User: The target is a bacterial gamma-glutamylcyclotransferase AIG2-like domain-containing protein.

Target sequence: MLHFAYGSNLKIEFLKTILPNAKYVMKACIPNSEIQYSFWSKTQQAGISNIMHVPGKMVHGALFETTEEEMIALDTMEGIYVGDYSRKTFLALGEDGKWYPSELYQVIDPQGPFKPSESYVKGMLEGAKELELDADYIKVIEKMYADSKVV

Starting nanobody, numbered sequentially along the chain: DVQLVESGGGLVQPGGSLRLSCAASGFTFSNYIMGWFRQAPGKEREFIGAIIWIVGNTYYADSEQGRFTISRDNSKNTLYLQMNSLRPEDTAVYYCAKLRPPLFPGDLEKAVDYWGQGTLVTVSS

Modelled complex:
Amino acid sequence: MLHFAYGSNLKIEFLKTILPNAKYVMKACIPNSEIQYSFWSKTQQAGISNIMHVPGKMVHGALFETTEEEMIALDTMEGIYVGDYSRKTFLALGEDGKWYPSELYQVIDPQGPFKPSESYVKGMLEGAKELELDADYIKVIEKMYADSKVV
Amino acid sequence: DVQLVESGGGLVQPGGSLRLSCAASGFTFSNYIMGWFRQAPGKEREFIGAIIWIVGNTYYADSEQGRFTISRDNSKNTLYLQMNSLRPEDTAVYYCAKLRPPLFPGDLEKAVDYWGQGTLVTVSS
Repeated sequence: MLHFAYGSNLKIEFLKTILPNAKYVMKACIPNSEIQYSFWSKTQQAGISNIMHVPGKMVHGALFETTEEEMIALDTMEGIYVGDYSRKTFLALGEDGKWYPSELYQVIDPQGPFKPSESYVKGMLEGAKELELDADYIKVIEKMYADSKVV
Repeated sequence: DVQLVESGGGLVQPGGSLRLSCAASGFTFSNYIMGWFRQAPGKEREFIGAIIWIVGNTYYADSEQGRFTISRDNSKNTLYLQMNSLRPEDTAVYYCAKLRPPLFPGDLEKAVDYWGQGTLVTVSS
């Protein structure tokens, strides 16, 4: 099965601590979608990324091949059982121009938007750069953080 | 009420072994990730490792060199840390913790929802 990563899971080093047998497949995107920091983490005191339906926008990320057993571990890390995120199947457009059913995590009850922490955004951008995501997309994420309001 | 009670700390000689226990109550364990941390004198608290309770998968800090093993006993609602080949630099207060998802790369201490009281481990000849 395929997992689509768009946030902190773009850090392959971090992702492999959860999914030790995950294999990078290719870059991909989810059309008609945009990143929004619409989950408030009480313990982090910061906004966490979500994928929102926004016509004409695009979320860039990566596809990883993994197993259902490993995805159950990732479900716990994403807070499925406490009502934070839900696992959803979206069609991802691979860089090869083909469509792939893939599993991603979406906030159950989006709020905010909230300001993310600097460390969270840095980790996401480092993952995006390591995977060589579209340079213009990386600038969009950097600008989104730079434009976010304090408090 | 969430309660985390560590035990099993004490004085041990270099090269020895020790098993710490954490009795946990007041929450649905299968929904959460449990972790071990330690704080050496004069240092910041550092992450040792974690376990995803439902599947039993374990994760260790990058600095961990395979001397420590995290396990659980579902029948006793107890988390364990087995420490082998102990060194004087392992002297610290050891804490179990309940982590609040979602988790991210970075300082896992910020993800802690509840801390135990800690148990002291002293490694000295």

Advisor: All structures and binding effects discussed here are computed predictions, not measurements.

User: Binder Y59 rests on target T17, and binder P102, in CDR3, on target F39 and E78. What do Y59P and P102L do together?

Advisor: Predicted affinity falls sharply, and the mutant has no reliable placement on the target. Proline may distort the backbone at 59, or leucine may fit poorly at 102; the effects cannot be separated.

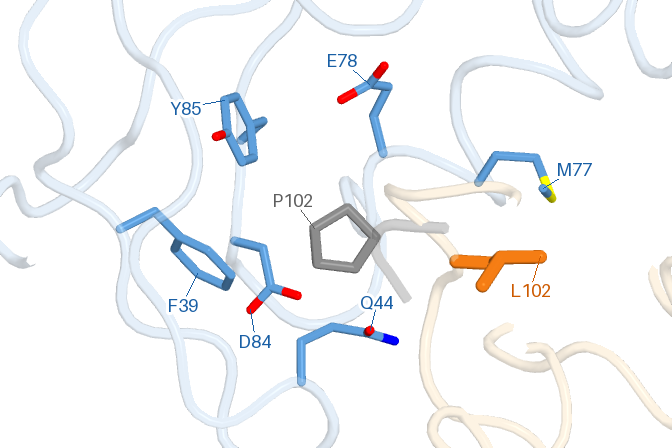
P102L is shown near target F39 and E78, with the old side chain gray, the new one orange and target residues blue. These views use one predicted model apiece and draw its polar contacts as dashes; some don't hold up in repeat predictions, and the text doesn't count them.

User: What about I54T with L103Y? Binder I54 grazes target T76 and Y81, while binder L103 contacts target M77 and shares a backbone hydrogen bond with it.

Advisor: Computed binding goes down steeply, leaving no trustworthy complex to inspect. Tyrosine may be too bulky at 103, though I54T could contribute.

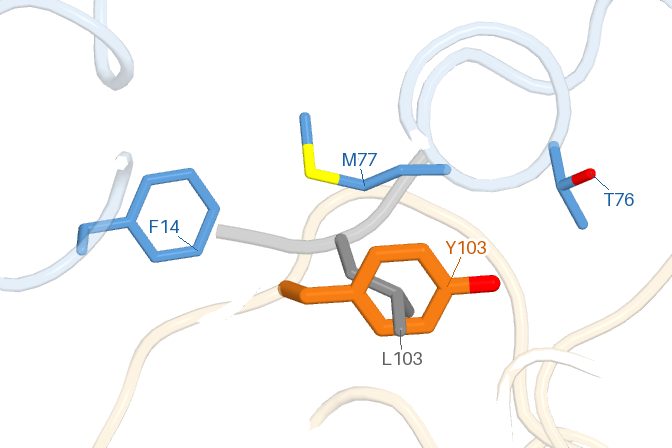
L103Y appears with target F14, T76 and M77.

User: And V55Y with K110Y? In CDR2, V55 lies against target helix residues I72 and A73; binder K110 skims target T43 and Q44.

Advisor: The pair is predicted to impair binding severely. Its binding geometry is uncertain, so crowding of the helix by a large ring at 55 is only a guess.

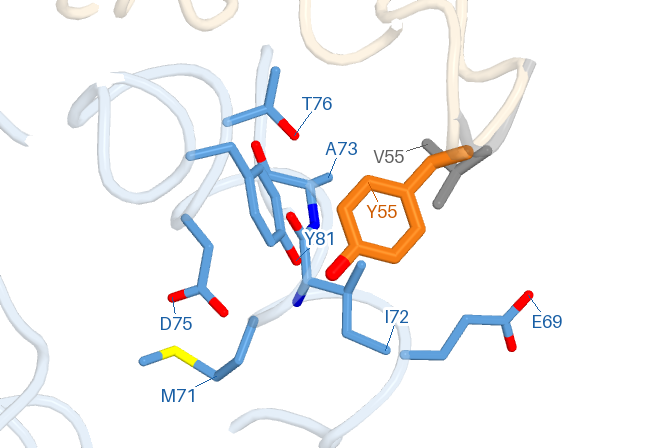
V55Y is laid onto the earlier design's pose near target I72 and A73.

User: Binder P101 touches target G79, next to P102 on target F39 and E78. How do P101Q and P102R fare?

Advisor: Predicted affinity falls, and no dependable arrangement emerges. Proline restricts backbone motion, so replacing both may loosen CDR3.

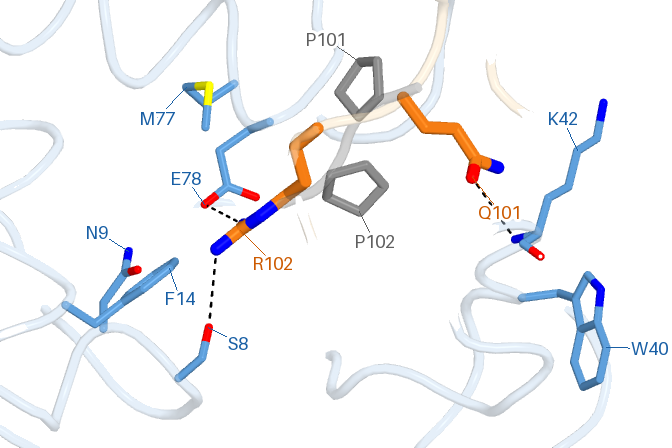
P101Q and P102R are drawn with target residues including M77 and E78.

User: Binder R100 contacts target T43 and V82 and forms a salt bridge with target D84. What does R100D do?

Advisor: Predicted affinity rises, and this mutant replaces the start as the running best. D100 gives up the salt bridge and the V82 contact, but still touches T43 and now hydrogen-bonds to it. A short polar side chain may suit this target loop better than a long, flexible arginine.

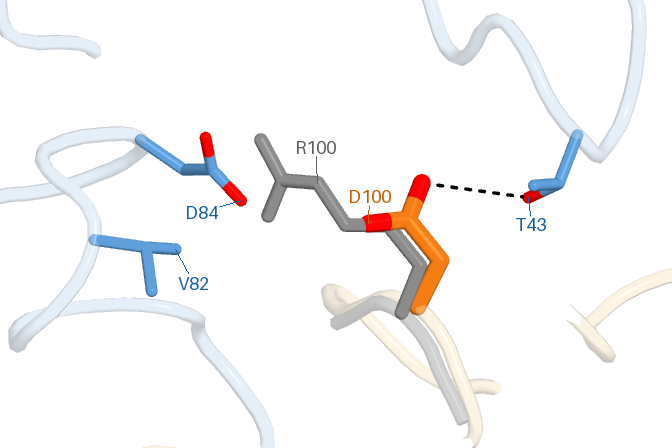
R100D is shown beside target T43, V82 and D84.

User: With D100 kept, what about I33D? This CDR1 isoleucine sits against target T76 and M77.

Advisor: Computed binding goes down sharply. D33 only brushes T76, and binder N31 and Y32 lose their hold on target Y81 and V82, although other contacts form. A charged carboxylate is probably a poor substitute for hydrocarbon beside methionine.

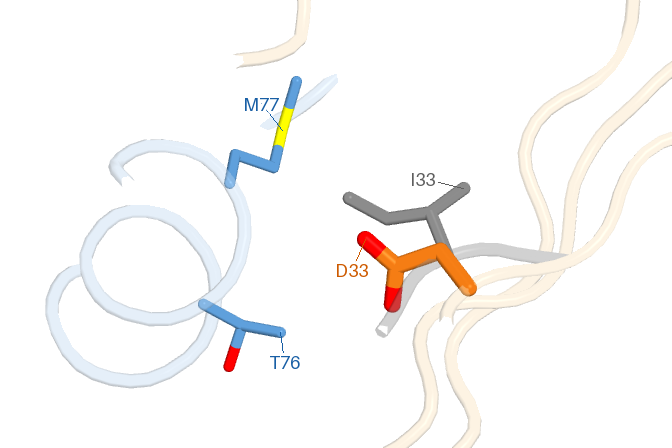
I33D appears beside target T76 and M77.

User: How about F29V, P105V and A111N? Binder F29 has no lasting target contact, P105 touches target K11 and F14, and A111 grazes target T43 and Q44.

Advisor: Together they are predicted to improve binding, and all three join the running best. V29 still has no steady contact, V105 keeps proline's partners, and N111 hydrogen-bonds to target Q44, as does the backbone of binder K110. Those bonds plausibly help, but this mutant cannot assign credit to any one mutation.

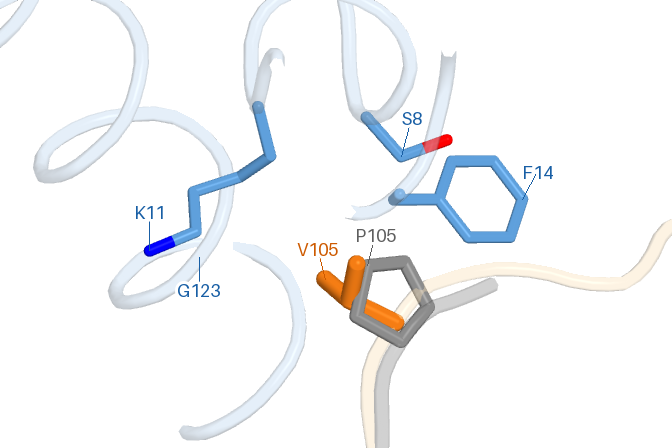
P105V is drawn with target S8, K11 and F14.

User: Binder P101 still meets target G79, and P102 now reaches target F39, I48, E78 and Y85. What follows from P101Y and P102H?

Advisor: Predicted affinity falls a long way. Y101 adds contacts with target M77 and V82, and H102 hydrogen-bonds to target D84 and the M77 backbone. However, binder L103 loses its own bond to M77, and CDR1 loses some packing. The larger rings may displace their neighbors, so added contacts need not mean a better fit.

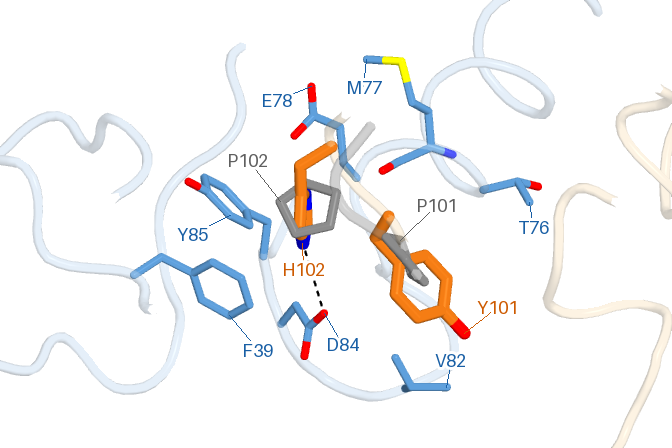
P101Y and P102H are shown among target F39, M77, D84 and Y85.

User: What about P102Y, F104S and V112N? Besides those P102 contacts, binder F104 touches target Q44, I48 and Y120, and V112 skims target T43.

Advisor: Computed binding goes down heavily, with no credible bound position. Enlarging 102 while removing the ring at 104 may spoil the fit of CDR3.

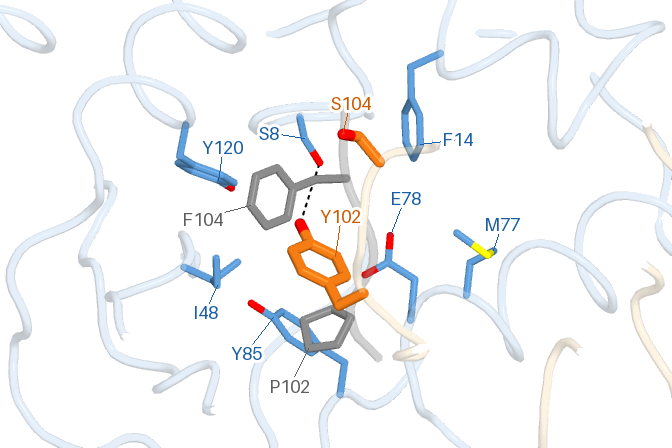
P102Y and F104S appear with target I48, E78, Y85 and Y120.

User: And I33R with Y59F? Binder I33 lies on target T76 and M77, and Y59 on target T17 and I18.

Advisor: This mutant is predicted to impair binding greatly. R33 retains only M77, and F59 only T17. As with I33D, charge at 33 seems unwelcome, though losing the tyrosine hydroxyl may also matter.

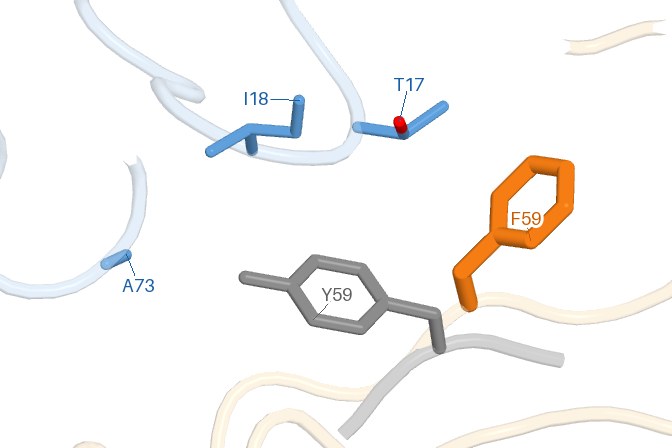
Y59F is shown near target T17, I18 and A73.

User: Binder I54 now rests on target Y81, and L103 keeps its packing and backbone bond with target M77. What happens with I54L and L103G?

Advisor: Computed binding goes up, so both enter the running best. L54 stays on Y81, while G103 trades the M77 interactions for a backbone hydrogen bond to target Q44. Binder F104 gains target F14 and M77. Glycine may let the loop settle and reseat that ring, although its effect is not isolated from I54L.

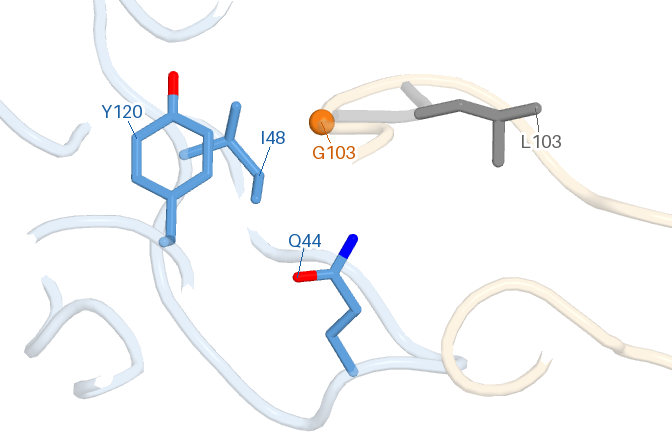
L103G is shown near target Q44, I48 and Y120, with the old binder laid onto the new pose.

User: What do P102G, G103L and N111G do? Binder P102 contacts target F39, E78, D84 and Y85, while binder G103 and N111 both hydrogen-bond to target Q44.

Advisor: Predicted affinity falls steeply. G102 forms a backbone bond with target M77 but lacks proline's packing, L103 merely leans on Q44, and G111 hardly reaches the target. Losing the packing and both Q44 bonds probably outweighs the gain.

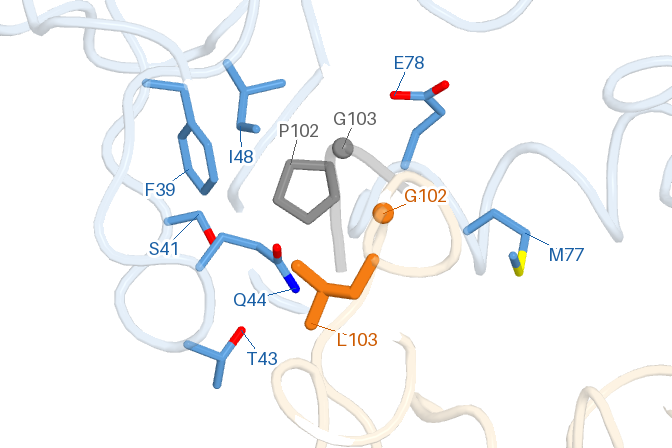
P102G and G103L appear with target F39, Q44, M77 and E78.

User: What about N111R alone, replacing the asparagine that bonds to target Q44?

Advisor: It is predicted to impair binding. R111 touches Q44 without the hydrogen bond, and a new bond from the binder's P102 backbone to Q44 does not compensate. Asparagine's short amide likely has the better geometry.

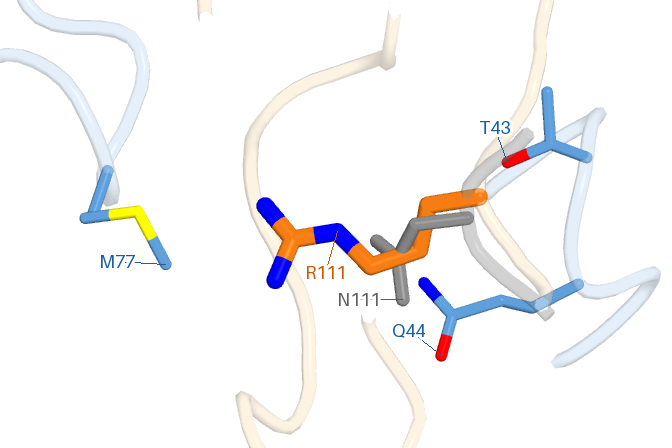
N111R is drawn beside target T43, Q44 and M77.

User: And P102R with V112L? Binder P102 sits among target F39, E78, D84 and Y85, and V112 grazes target T43.

Advisor: Computed binding goes down a great deal. L112 remains peripheral. R102 keeps most of proline's partners and adds a backbone bond to target M77, but binder G103 and K110 lose their backbone bonds to target Q44 and T43, respectively. Proline may hold CDR3 in the shape those bonds need.

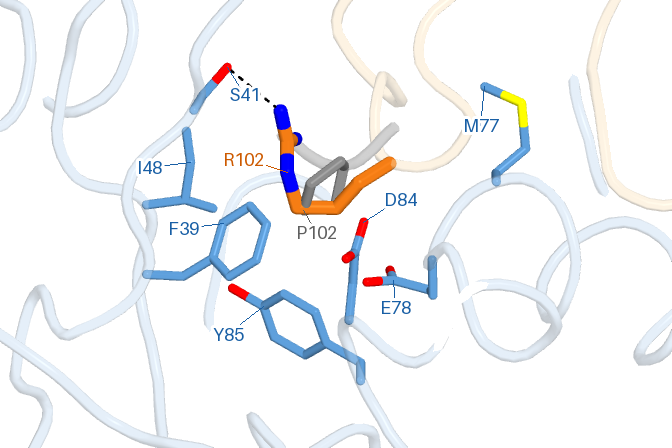
P102R is shown among target F39, E78, D84 and Y85.

User: Binder V105 now lies against target Y120. What does reverting it with V105P do?

Advisor: Predicted affinity falls. P105 meets target F14 instead, binder I33 and I52 lose some packing, and binder D62 approaches the like-charged target E13. This lone mutation supports valine in the current loop, perhaps because proline here shifts how the whole binder sits.

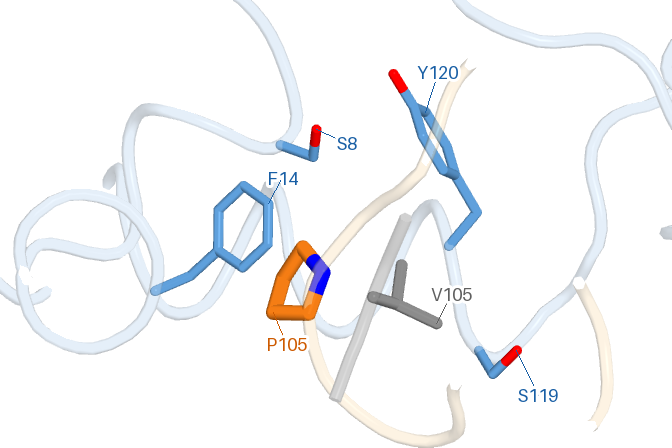
V105P appears with target F14, S119 and Y120.

User: How do P101R and D113N fare? Binder P101 touches target M77 and G79, and D113 touches target T43.

Advisor: They are predicted to impair binding substantially. R101 keeps only M77, N113 scarcely reaches T43, and binder K110 loses its backbone bond to T43. An altered loop shape is plausible, with either mutation responsible.

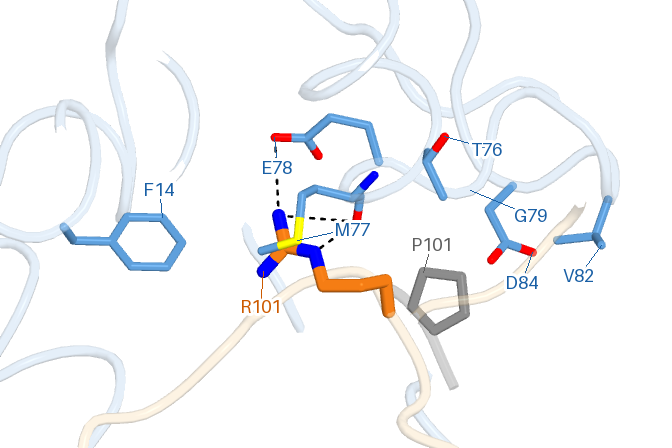
P101R is drawn near target M77, E78 and G79.

User: What about I33N, Y59F and D100N? The old binder residues contact target T76 and M77, target T17, and target T43, respectively.

Advisor: Computed binding goes down sharply, and the complex is too uncertain for contacts to explain why. A polar residue at 33 is a suspect, given I33D, but the other mutations may share the blame.

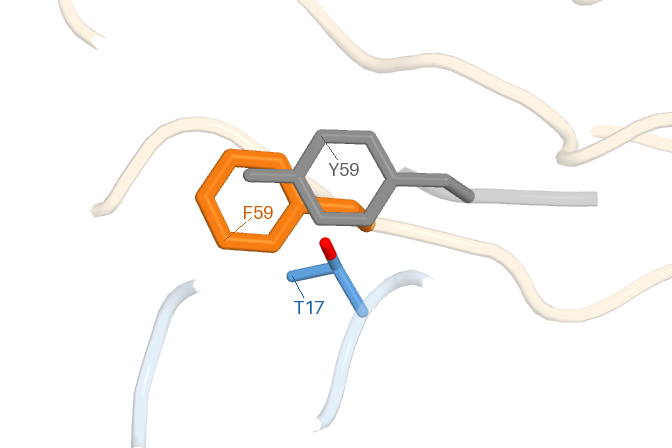
Y59F is shown beside target T17.

User: And N111G by itself, at the position that hydrogen-bonds to target Q44?

Advisor: Predicted affinity falls greatly. G111 only brushes target T43, the Q44 bond disappears, and binder I33, F104 and K110 also lose contacts. The loss exceeds that with arginine, which at least touches Q44, suggesting that this side chain steadies the wider interface.

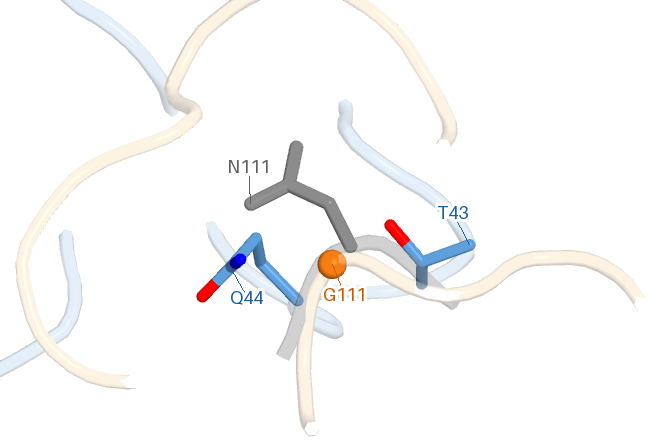
N111G appears beside target T43 and Q44.

User: Which design is best overall?

Advisor: The one carrying F29V, I54L, R100D, L103G, P105V and A111N. Its predicted binding is far better than the start's, and its interface is modelled with confidence.

Final sequence: DVQLVESGGGLVQPGGSLRLSCAASGFTVSNYIMGWFRQAPGKEREFIGAIIWLVGNTYYADSEQGRFTISRDNSKNTLYLQMNSLRPEDTAVYYCAKLDPPGFVGDLEKNVDYWGQGTLVTVSS

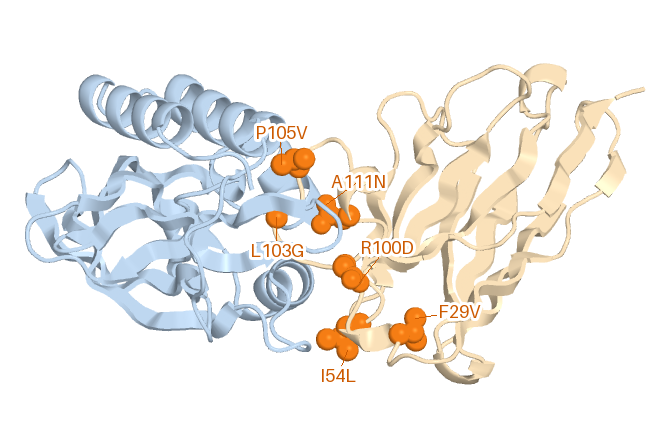
The whole final complex shows the target in pale blue, the binder in pale orange and side chains that differ from the start as orange spheres.

User: What does this target want from a binder?

Advisor: The predictions favor hydrophobic packing on the target's helices: binder I33, I52 and V55 along the target stretch from I72 to M77, binder F104 on target F14 and M77, and binder V105 on target Y120. Single mutations support isoleucine over aspartate at 33 and valine over proline at 105.

At the target's T43 and Q44 loop, they favor short polar side chains, particularly binder D100 and N111, alongside backbone hydrogen bonds from binder G103 and K110. They also favor keeping binder P101 and P102 ahead of a small residue at 103, though that evidence comes entirely from combined mutations.

The changes to avoid, by these predictions, are charged or polar residues at binder position 33, replacement of either of those prolines, and loss of the amide at 111. A new contact is worth little if making it disturbs the rest of the interface.